Nanobody design against a Roseburia DUF4265 domain-containing protein

The site on this DUF4265 domain-containing protein, from an unclassified Roseburia, posed a problem of mixed chemistry. Its strands and loops carried many acidic side chains among hydrophobic ones, so a binder had to cover nonpolar surface without leaving carboxylates buried and unpaired. All structures here were models, and every statement about binding was a prediction from a modelled interface, not a measurement.

Target sequence, possibly one domain of the protein: MKQQSKPKKSKKENNHMPGDWLYFAPENVTVRHIFDVLTNANDDTITASYEVEIWENAGVLEVGLSDGATLDIEQTEIPAKDEITAAFAKEHGCECVFLVTIKPEEFDIAKNAMQKIVASLGGLFCGDTEDFTPVL

Starting nanobody (VHH): EVQLVESGGGLVQPGGSLRLSCVGSGRTDDVKIRGWYRQAPGQEPEFLARISRRGFIGYADSVKGRFTISRDLAKSTVYLQMDYLKPEDTAVYYCNAAKRFGEILAWGQGTQVTVSS

Backbone model:
Amino acid sequence: MKQQSKPKKSKKENNHMPGDWLYFAPENVTVRHIFDVLTNANDDTITASYEVEIWENAGVLEVGLSDGATLDIEQTEIPAKDEITAAFAKEHGCECVFLVTIKPEEFDIAKNAMQKIVASLGGLFCGDTEDFTPVL
Amino acid sequence: EVQLVESGGGLVQPGGSLRLSCVGSGRTDDVKIRGWYRQAPGQEPEFLARISRRGFIGYADSVKGRFTISRDLAKSTVYLQMDYLKPEDTAVYYCNAAKRFGEILAWGQGTQVTVSS
Repeated sequence: MKQQSKPKKSKKENNHMPGDWLYFAPENVTVRHIFDVLTNANDDTITASYEVEIWENAGVLEVGLSDGATLDIEQTEIPAKDEITAAFAKEHGCECVFLVTIKPEEFDIAKNAMQKIVASLGGLFCGDTEDFTPVL
Repeated sequence: EVQLVESGGGLVQPGGSLRLSCVGSGRTDDVKIRGWYRQAPGQEPEFLARISRRGFIGYADSVKGRFTISRDLAKSTVYLQMDYLKPEDTAVYYCNAAKRFGEILAWGQGTQVTVSS
């Protein structure tokens, strides 16, 4: 079988999703705001049942998803000497940063919650990588 | 396995300062977060501070402005500088290593901090 050197296979890209993400958010977004987005009973665009726990003193949410999957969101600050991260946040009109942790195999389950957060509060999710890829 | 050893606790007067150290050793590949907690007798552990692998820092509201987390990557050591100490800061202080807030890989043995005249 002599076939041409051809194109990459895209069907395995989901297995390369990072488990460590960043959520960059506009000014003044807190874990309380994210909690309120995910638990808003009057929002008929929320079709999944999230079991959300909040630790306001620590700036942490744990979002219970289907099938025992979880999405952890932790409020942090950009290090003062991390000019690259600061520039990325500023480029996207963002001032707040959250660590976001999921298991890579659970990403598809978490995606709807991540998309809902962005739709309601703005900002973006990206991989916690040196070049902030992938961008969701 | 990661192993953690705290040091630097002791007796200090109100208004004083202490610096705690947490030396890490062993397998650190899975460690995403290093943190500090404290526990007074009969109470649940209280989160104080965390630092991520890339240096993102979070503090509990109750200690922001008085406590400072820092690290020395070459020594695999995380520090907690505690200033303006009050009697209510009396506790055993623990460092930890985690994959995320709720998934702890290791705790140190603890170091006693006592703030008293």

Numbering ran sequentially along each chain, not by an antibody scheme. At the start, the nanobody met the target mainly through CDR2 and CDR3, with additions from CDR1 and the framework. Each mutant was made from the best design so far, the baseline, and compared with it.

1. The edits R to L at position 54 and R to G at position 100 were predicted to be highly detrimental to binding. In CDR2, R54 had formed a salt bridge with target D128 and a hydrogen bond to the backbone of target T129. In CDR3, R100 had paired with target D72 and hydrogen-bonded to target T70. Neither replacement could supply that chemistry, and the mutant could not be placed reliably. The blame could not be divided between the edits.

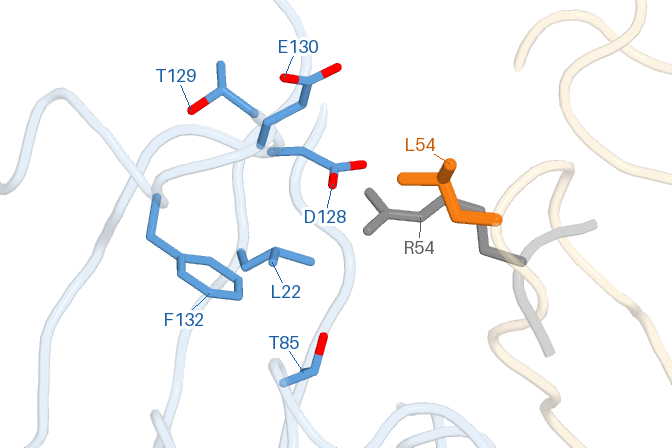
R to L at position 54 near target D128, T129 and F132, with the old side chain gray, the new one orange and target residues blue. These views use one predicted model apiece and draw its polar contacts as dashes; the discussion ignores those that don't recur across predictions.

2. With K to F at position 32 and R to L at position 100, the target was expected to be held far more weakly. K32 in CDR1 had formed a salt bridge with target D20, which the phenylalanine only grazed, and L100 found no lasting partner. The nanobody adopted a different pose, perhaps because two charges facing an acidic surface were removed together.

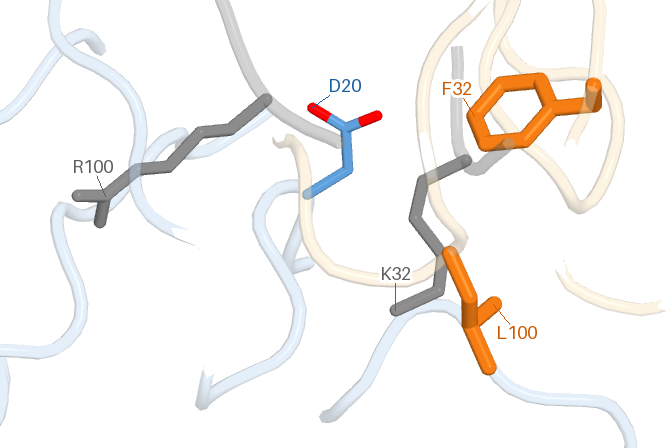
K to F at position 32 and R to L at position 100, with target D20 and the old binder laid onto the new pose.

3. The edit R to T at position 100 strengthened predicted binding. Threonine gave up the salt bridge to target D72 and the hydrogen bond to target T70, resting instead against target D72 and T101. Elsewhere, binder R54 gained contact with target F132, while binder F56 lost target I78 and V97. The salt bridge was evidently dispensable, and a short polar side chain may have fitted this spot more easily. This mutant became the baseline.

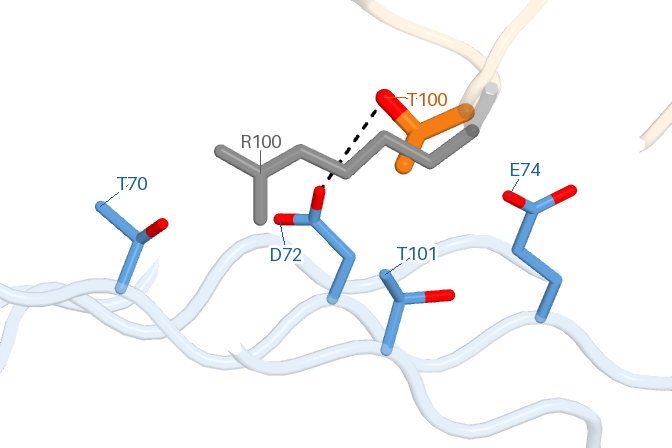
R to T at position 100, with target T70, D72, E74 and T101.

4. In the mutant with R to L at position 54 and F to H at position 56, the modelled hold on the target was much weaker. F56 in CDR2 had lain among target L22, T76, P79, T85 and L99. Histidine kept only L99 of these and hydrogen-bonded to target D128, while L54 left D128 for target D20. A new salt bridge from binder R53 to target D20 apparently could not offset the lost nonpolar contact and R54 interactions.

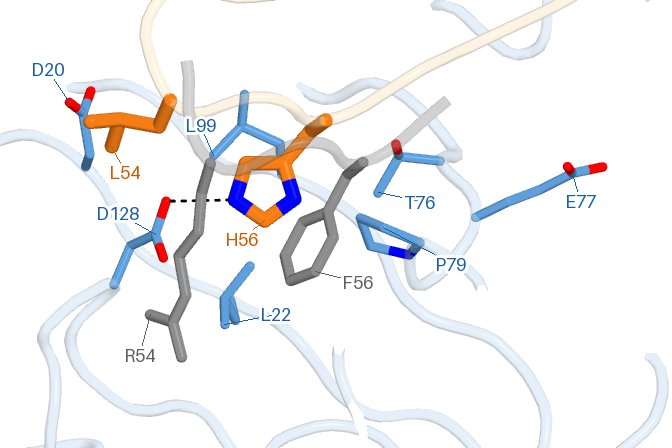
R to L at position 54 and F to H at position 56, with target D20, L22, L99 and D128.

5. Carrying I to Y at position 57 and F to I at position 101, the nanobody was predicted to bind worse than the baseline. Y57 kept the backbone hydrogen bond to target E77 and added contact with target E77 and P79. F101 in CDR3 had covered target W55, A58 and V60, with a backbone hydrogen bond to target E74. Isoleucine lost that bond, W55 and A58, and lay against target V60, D72 and E74. The salt bridge from binder K64 to target E77 also disappeared.

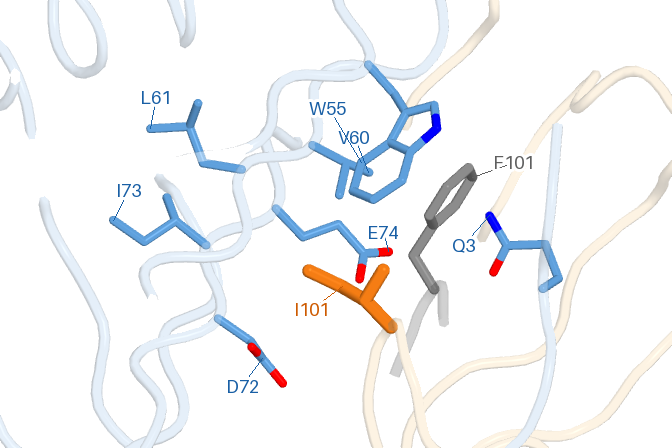
F to I at position 101, with target W55, V60, D72 and E74.

6. The combination of S to K at position 52 and F to L at position 56 was likely a major setback for predicted binding. No trustworthy complex emerged. S52 in CDR2 had sat against target L99, so lysine may have brought too much length and charge to a nonpolar neighbor, while leucine offered less surface than the F56 ring. Either edit could have been responsible.

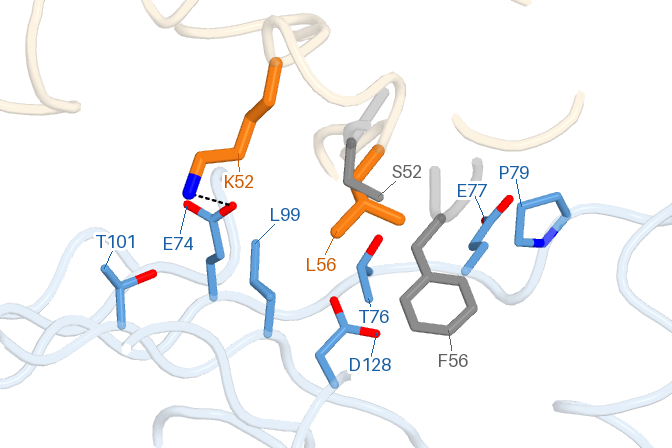
S to K at position 52 and F to L at position 56, with target T76, P79 and L99.

7. The edit F to V at position 56 was computed to be severely detrimental to binding. This change alone left the nanobody without a dependable pose. Hydrophobicity was apparently not enough, since valine was probably too short to span the surface from target L22 and L99 to P79 and T85.

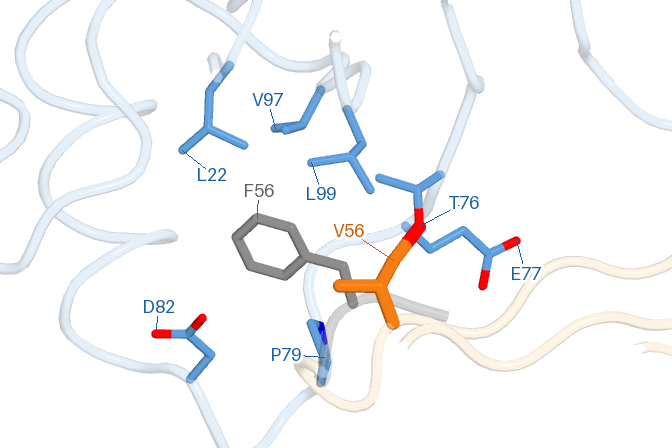
F to V at position 56, with target L22, T76, P79, V97 and L99.

8. With S to T at position 52, the target was expected to be held more weakly. Serine had nestled against target L99, whereas threonine only brushed target L99 and T76. Binder F56 also exchanged target L99 for V97. The extra methyl group may have disturbed a close fit in CDR2.

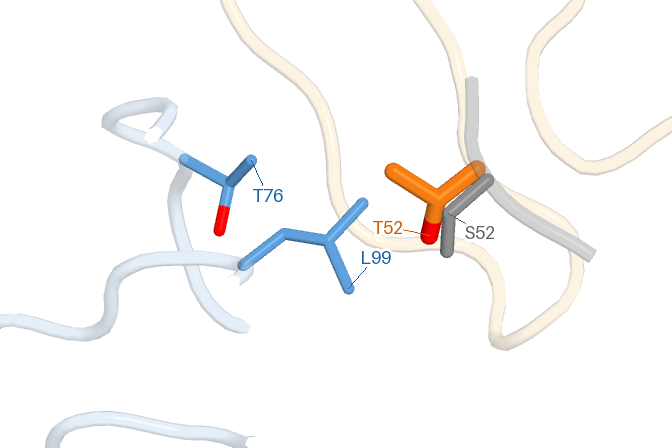
S to T at position 52, with target T76 and L99.

9. The edit G to R at position 102 left predicted binding essentially unchanged. This CDR3 glycine had made no consistent contact. Arginine formed salt bridges with target E53 and E62 and leaned on target W55, although binder R54 lost target F132. The new ion pairs may have repaid little more than the cost of ordering and desolvating a long side chain. The baseline was retained.

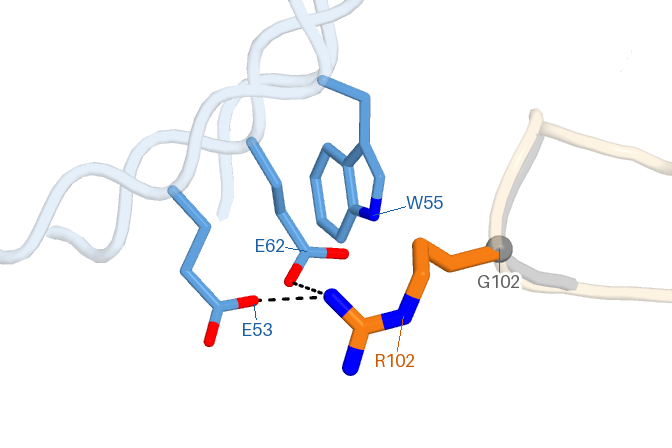
G to R at position 102, with target E53, W55 and E62.

10. In the mutant with I to S at position 57, the modelled hold on the target was about the same. Both residues made the same backbone-to-backbone hydrogen bond with target E77, as tyrosine had. This CDR2 position seemed to contribute mainly through its main chain. The edit was not carried forward.

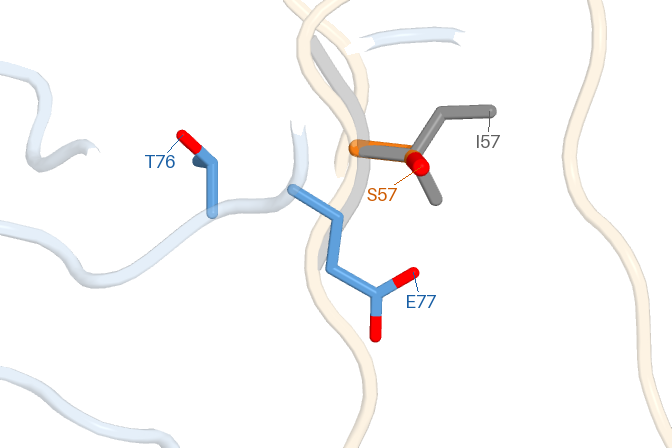
I to S at position 57, with target T76 and E77.

11. Carrying R to I at position 54, the nanobody was predicted to bind far worse than the baseline, and its placement became uncertain. Isoleucine could replace neither the salt bridge to target D128 nor the hydrogen bond to the backbone of target T129. Together with both mutants containing L54, this suggested that the target loop needed a long, positively charged hydrogen-bond donor.

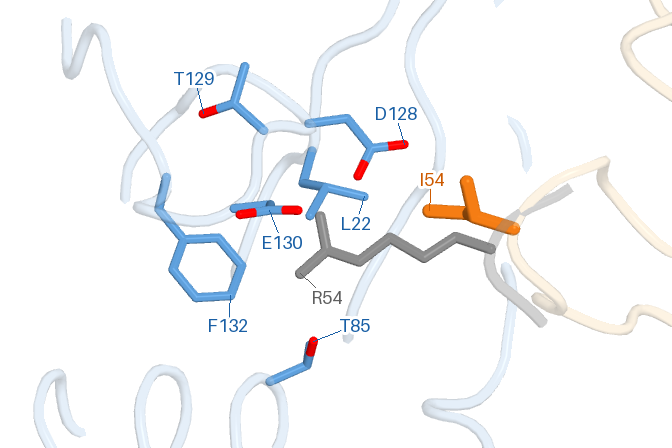
R to I at position 54, with target D128, T129, E130 and F132.

12. The edit F to I at position 101, on its own, was likely a large setback for predicted binding. Isoleucine kept target V60 but lost target W55 and A58 and the backbone hydrogen bond to target E74. Binder S52 also lost target L99. A branched aliphatic group seemed a poor substitute for the broad ring. The milder loss in mutant 5 hinted that Y57 had compensated, although it was never tried alone.

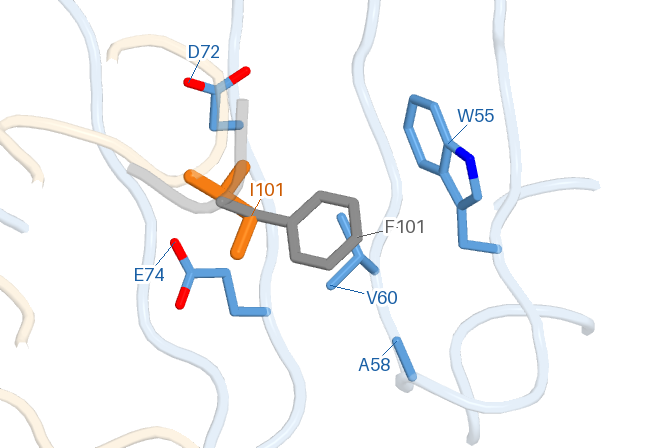
F to I at position 101, with target W55, A58, V60 and E74.

13. The edit R to L at position 50 was predicted to be strongly detrimental to binding. R50 in CDR2 had formed a salt bridge with target E74 and hydrogen bonds to the backbone of target A58 and Q75. Leucine made only glancing contact with target E74, T76 and L99, and binder F101 lost target W55. The guanidinium group had probably been satisfying polar atoms that leucine left unpaired.

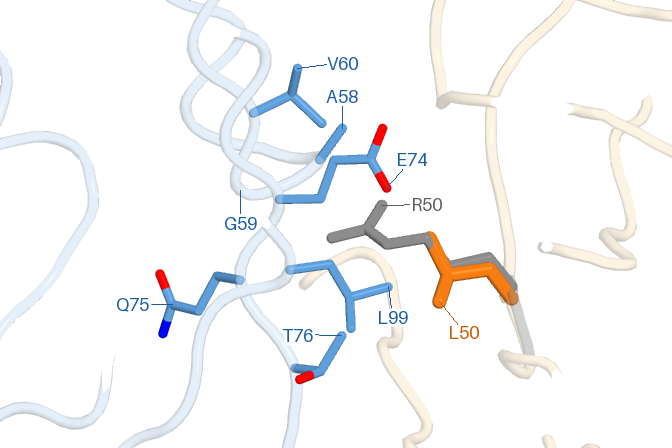
R to L at position 50, with target A58, E74, Q75, T76 and L99.

14. With R to Y at position 50, the target was expected to be held much more weakly. The model yielded no convincing arrangement of the two chains. Tyrosine offered bulk and a hydroxyl, but presumably could not both balance target E74 and donate hydrogen bonds to the backbone of target A58 and Q75.

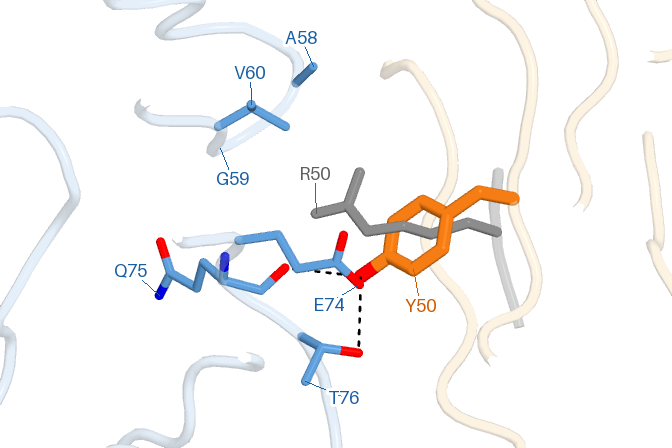
R to Y at position 50, with target A58, E74 and Q75.

15. The edits R to W at position 50 and F to M at position 101 greatly weakened predicted binding, and the pose was unresolved. Tryptophan removed the charge facing target E74, and methionine removed the ring beside target W55. The result agreed with earlier edits at both positions, but did not separate their effects.

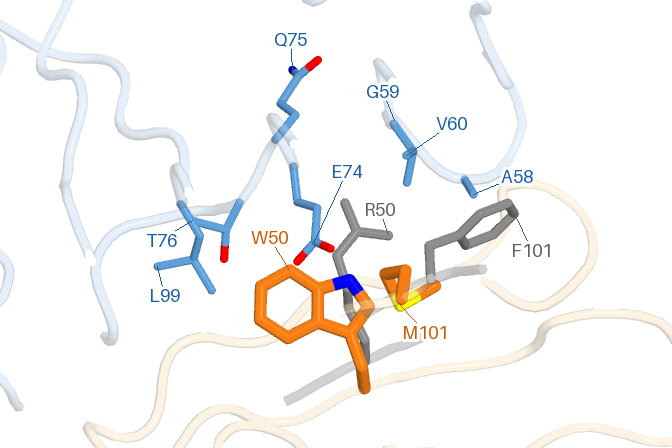
R to W at position 50 and F to M at position 101, with target A58, V60, E74 and Q75.

16. In the mutant with F to N at position 56 and F to E at position 101, the computed hold on the target was far weaker. No credible binding mode remained. Polar groups replaced both rings that had covered nonpolar target surface, and the glutamate may also have been repelled by target E74.

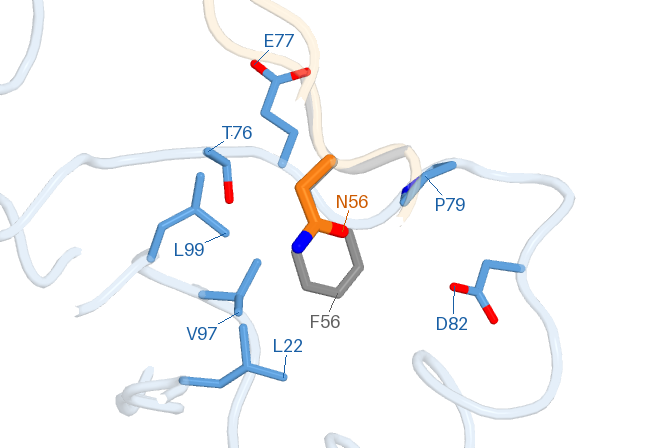
F to N at position 56, with target L22, T76, P79 and L99 and the mutant laid onto the earlier design's pose.

17. Carrying F to K at position 56 and Y to F at position 59, the nanobody was predicted to bind much worse than the baseline. Lysine formed a salt bridge with target D128, but kept only target L99 of the ring's partners. Y59 in CDR2 had skimmed target N57, whereas F59 rested on target E77. The pose shifted, and binder R54 lost target T129 and F132. The lysine may have competed with R54 while vacating the nonpolar patch, though neither edit was isolated.

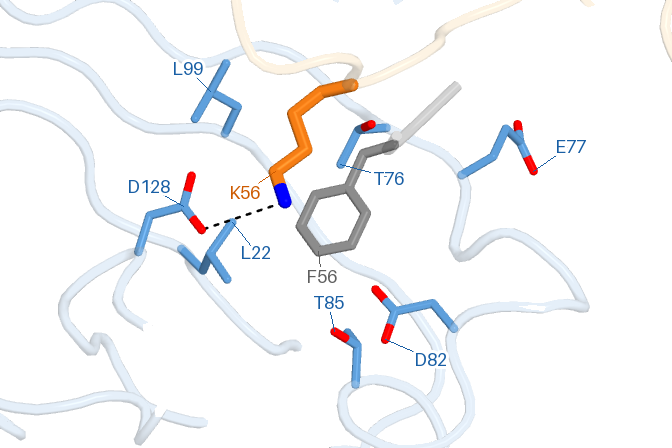
F to K at position 56, with target L22, T76, T85, L99 and D128.

18. The combination of G to F at position 58 and G to R at position 102 was likely an improvement in predicted binding. The CDR2 glycine had scarcely reached target Q75 and T76. Phenylalanine lay against both, and against target A58 and G59, while R102 touched target E62 without a salt bridge. Binder D61 lost its hydrogen bonds to target N57, and binder F56 traded target L99 for V97. Since R102 alone had been neutral, the gain probably came from F58 filling empty space, although F58 was not tried separately. This mutant became the baseline.

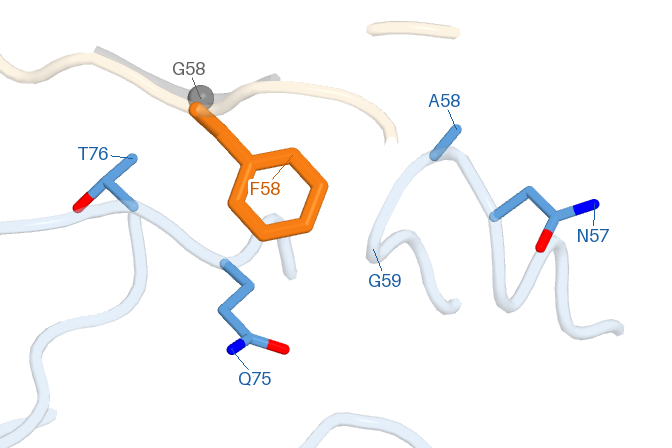
G to F at position 58, with target A58, G59, Q75 and T76.

Mutant 18 was the best design overall, combining G to F at position 58, R to T at position 100 and G to R at position 102. Its interface was modelled with confidence, and it was predicted to bind far better than the starting nanobody.

Final sequence: EVQLVESGGGLVQPGGSLRLSCVGSGRTDDVKIRGWYRQAPGQEPEFLARISRRGFIFYADSVKGRFTISRDLAKSTVYLQMDYLKPEDTAVYYCNAAKTFREILAWGQGTQVTVSS

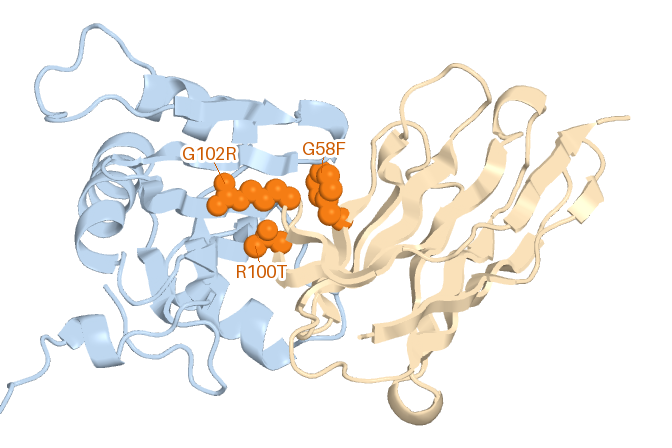
The whole final complex, with the target pale blue, the binder pale orange and side chains that differ from the start as orange spheres.

For this target, the predictions favored a binder that combined well-placed arginines with broad aromatic rings. R50 served target E74 and the nearby backbone, and R54 served target D128 and T129. Binder F56 covered the patch around target L22 and P79, binder F101 covered target W55, A58 and V60, and binder F58 apparently filled a gap beside target Q75 and T76. Small side chains suited the binder elsewhere, with serine preferred at position 52 and threonine at position 100. Position 57 tolerated a smaller residue while keeping its backbone hydrogen bond, and K32 paired with target D20 but was never edited alone.

The predictions argued against uncharged replacements at positions 50 and 54, smaller or polar replacements for the rings at 56 and 101, and added bulk at 52. They also gave no reason to pursue every available salt bridge, since adding them at position 102 was neutral and the threonine that replaced one at position 100 was favored.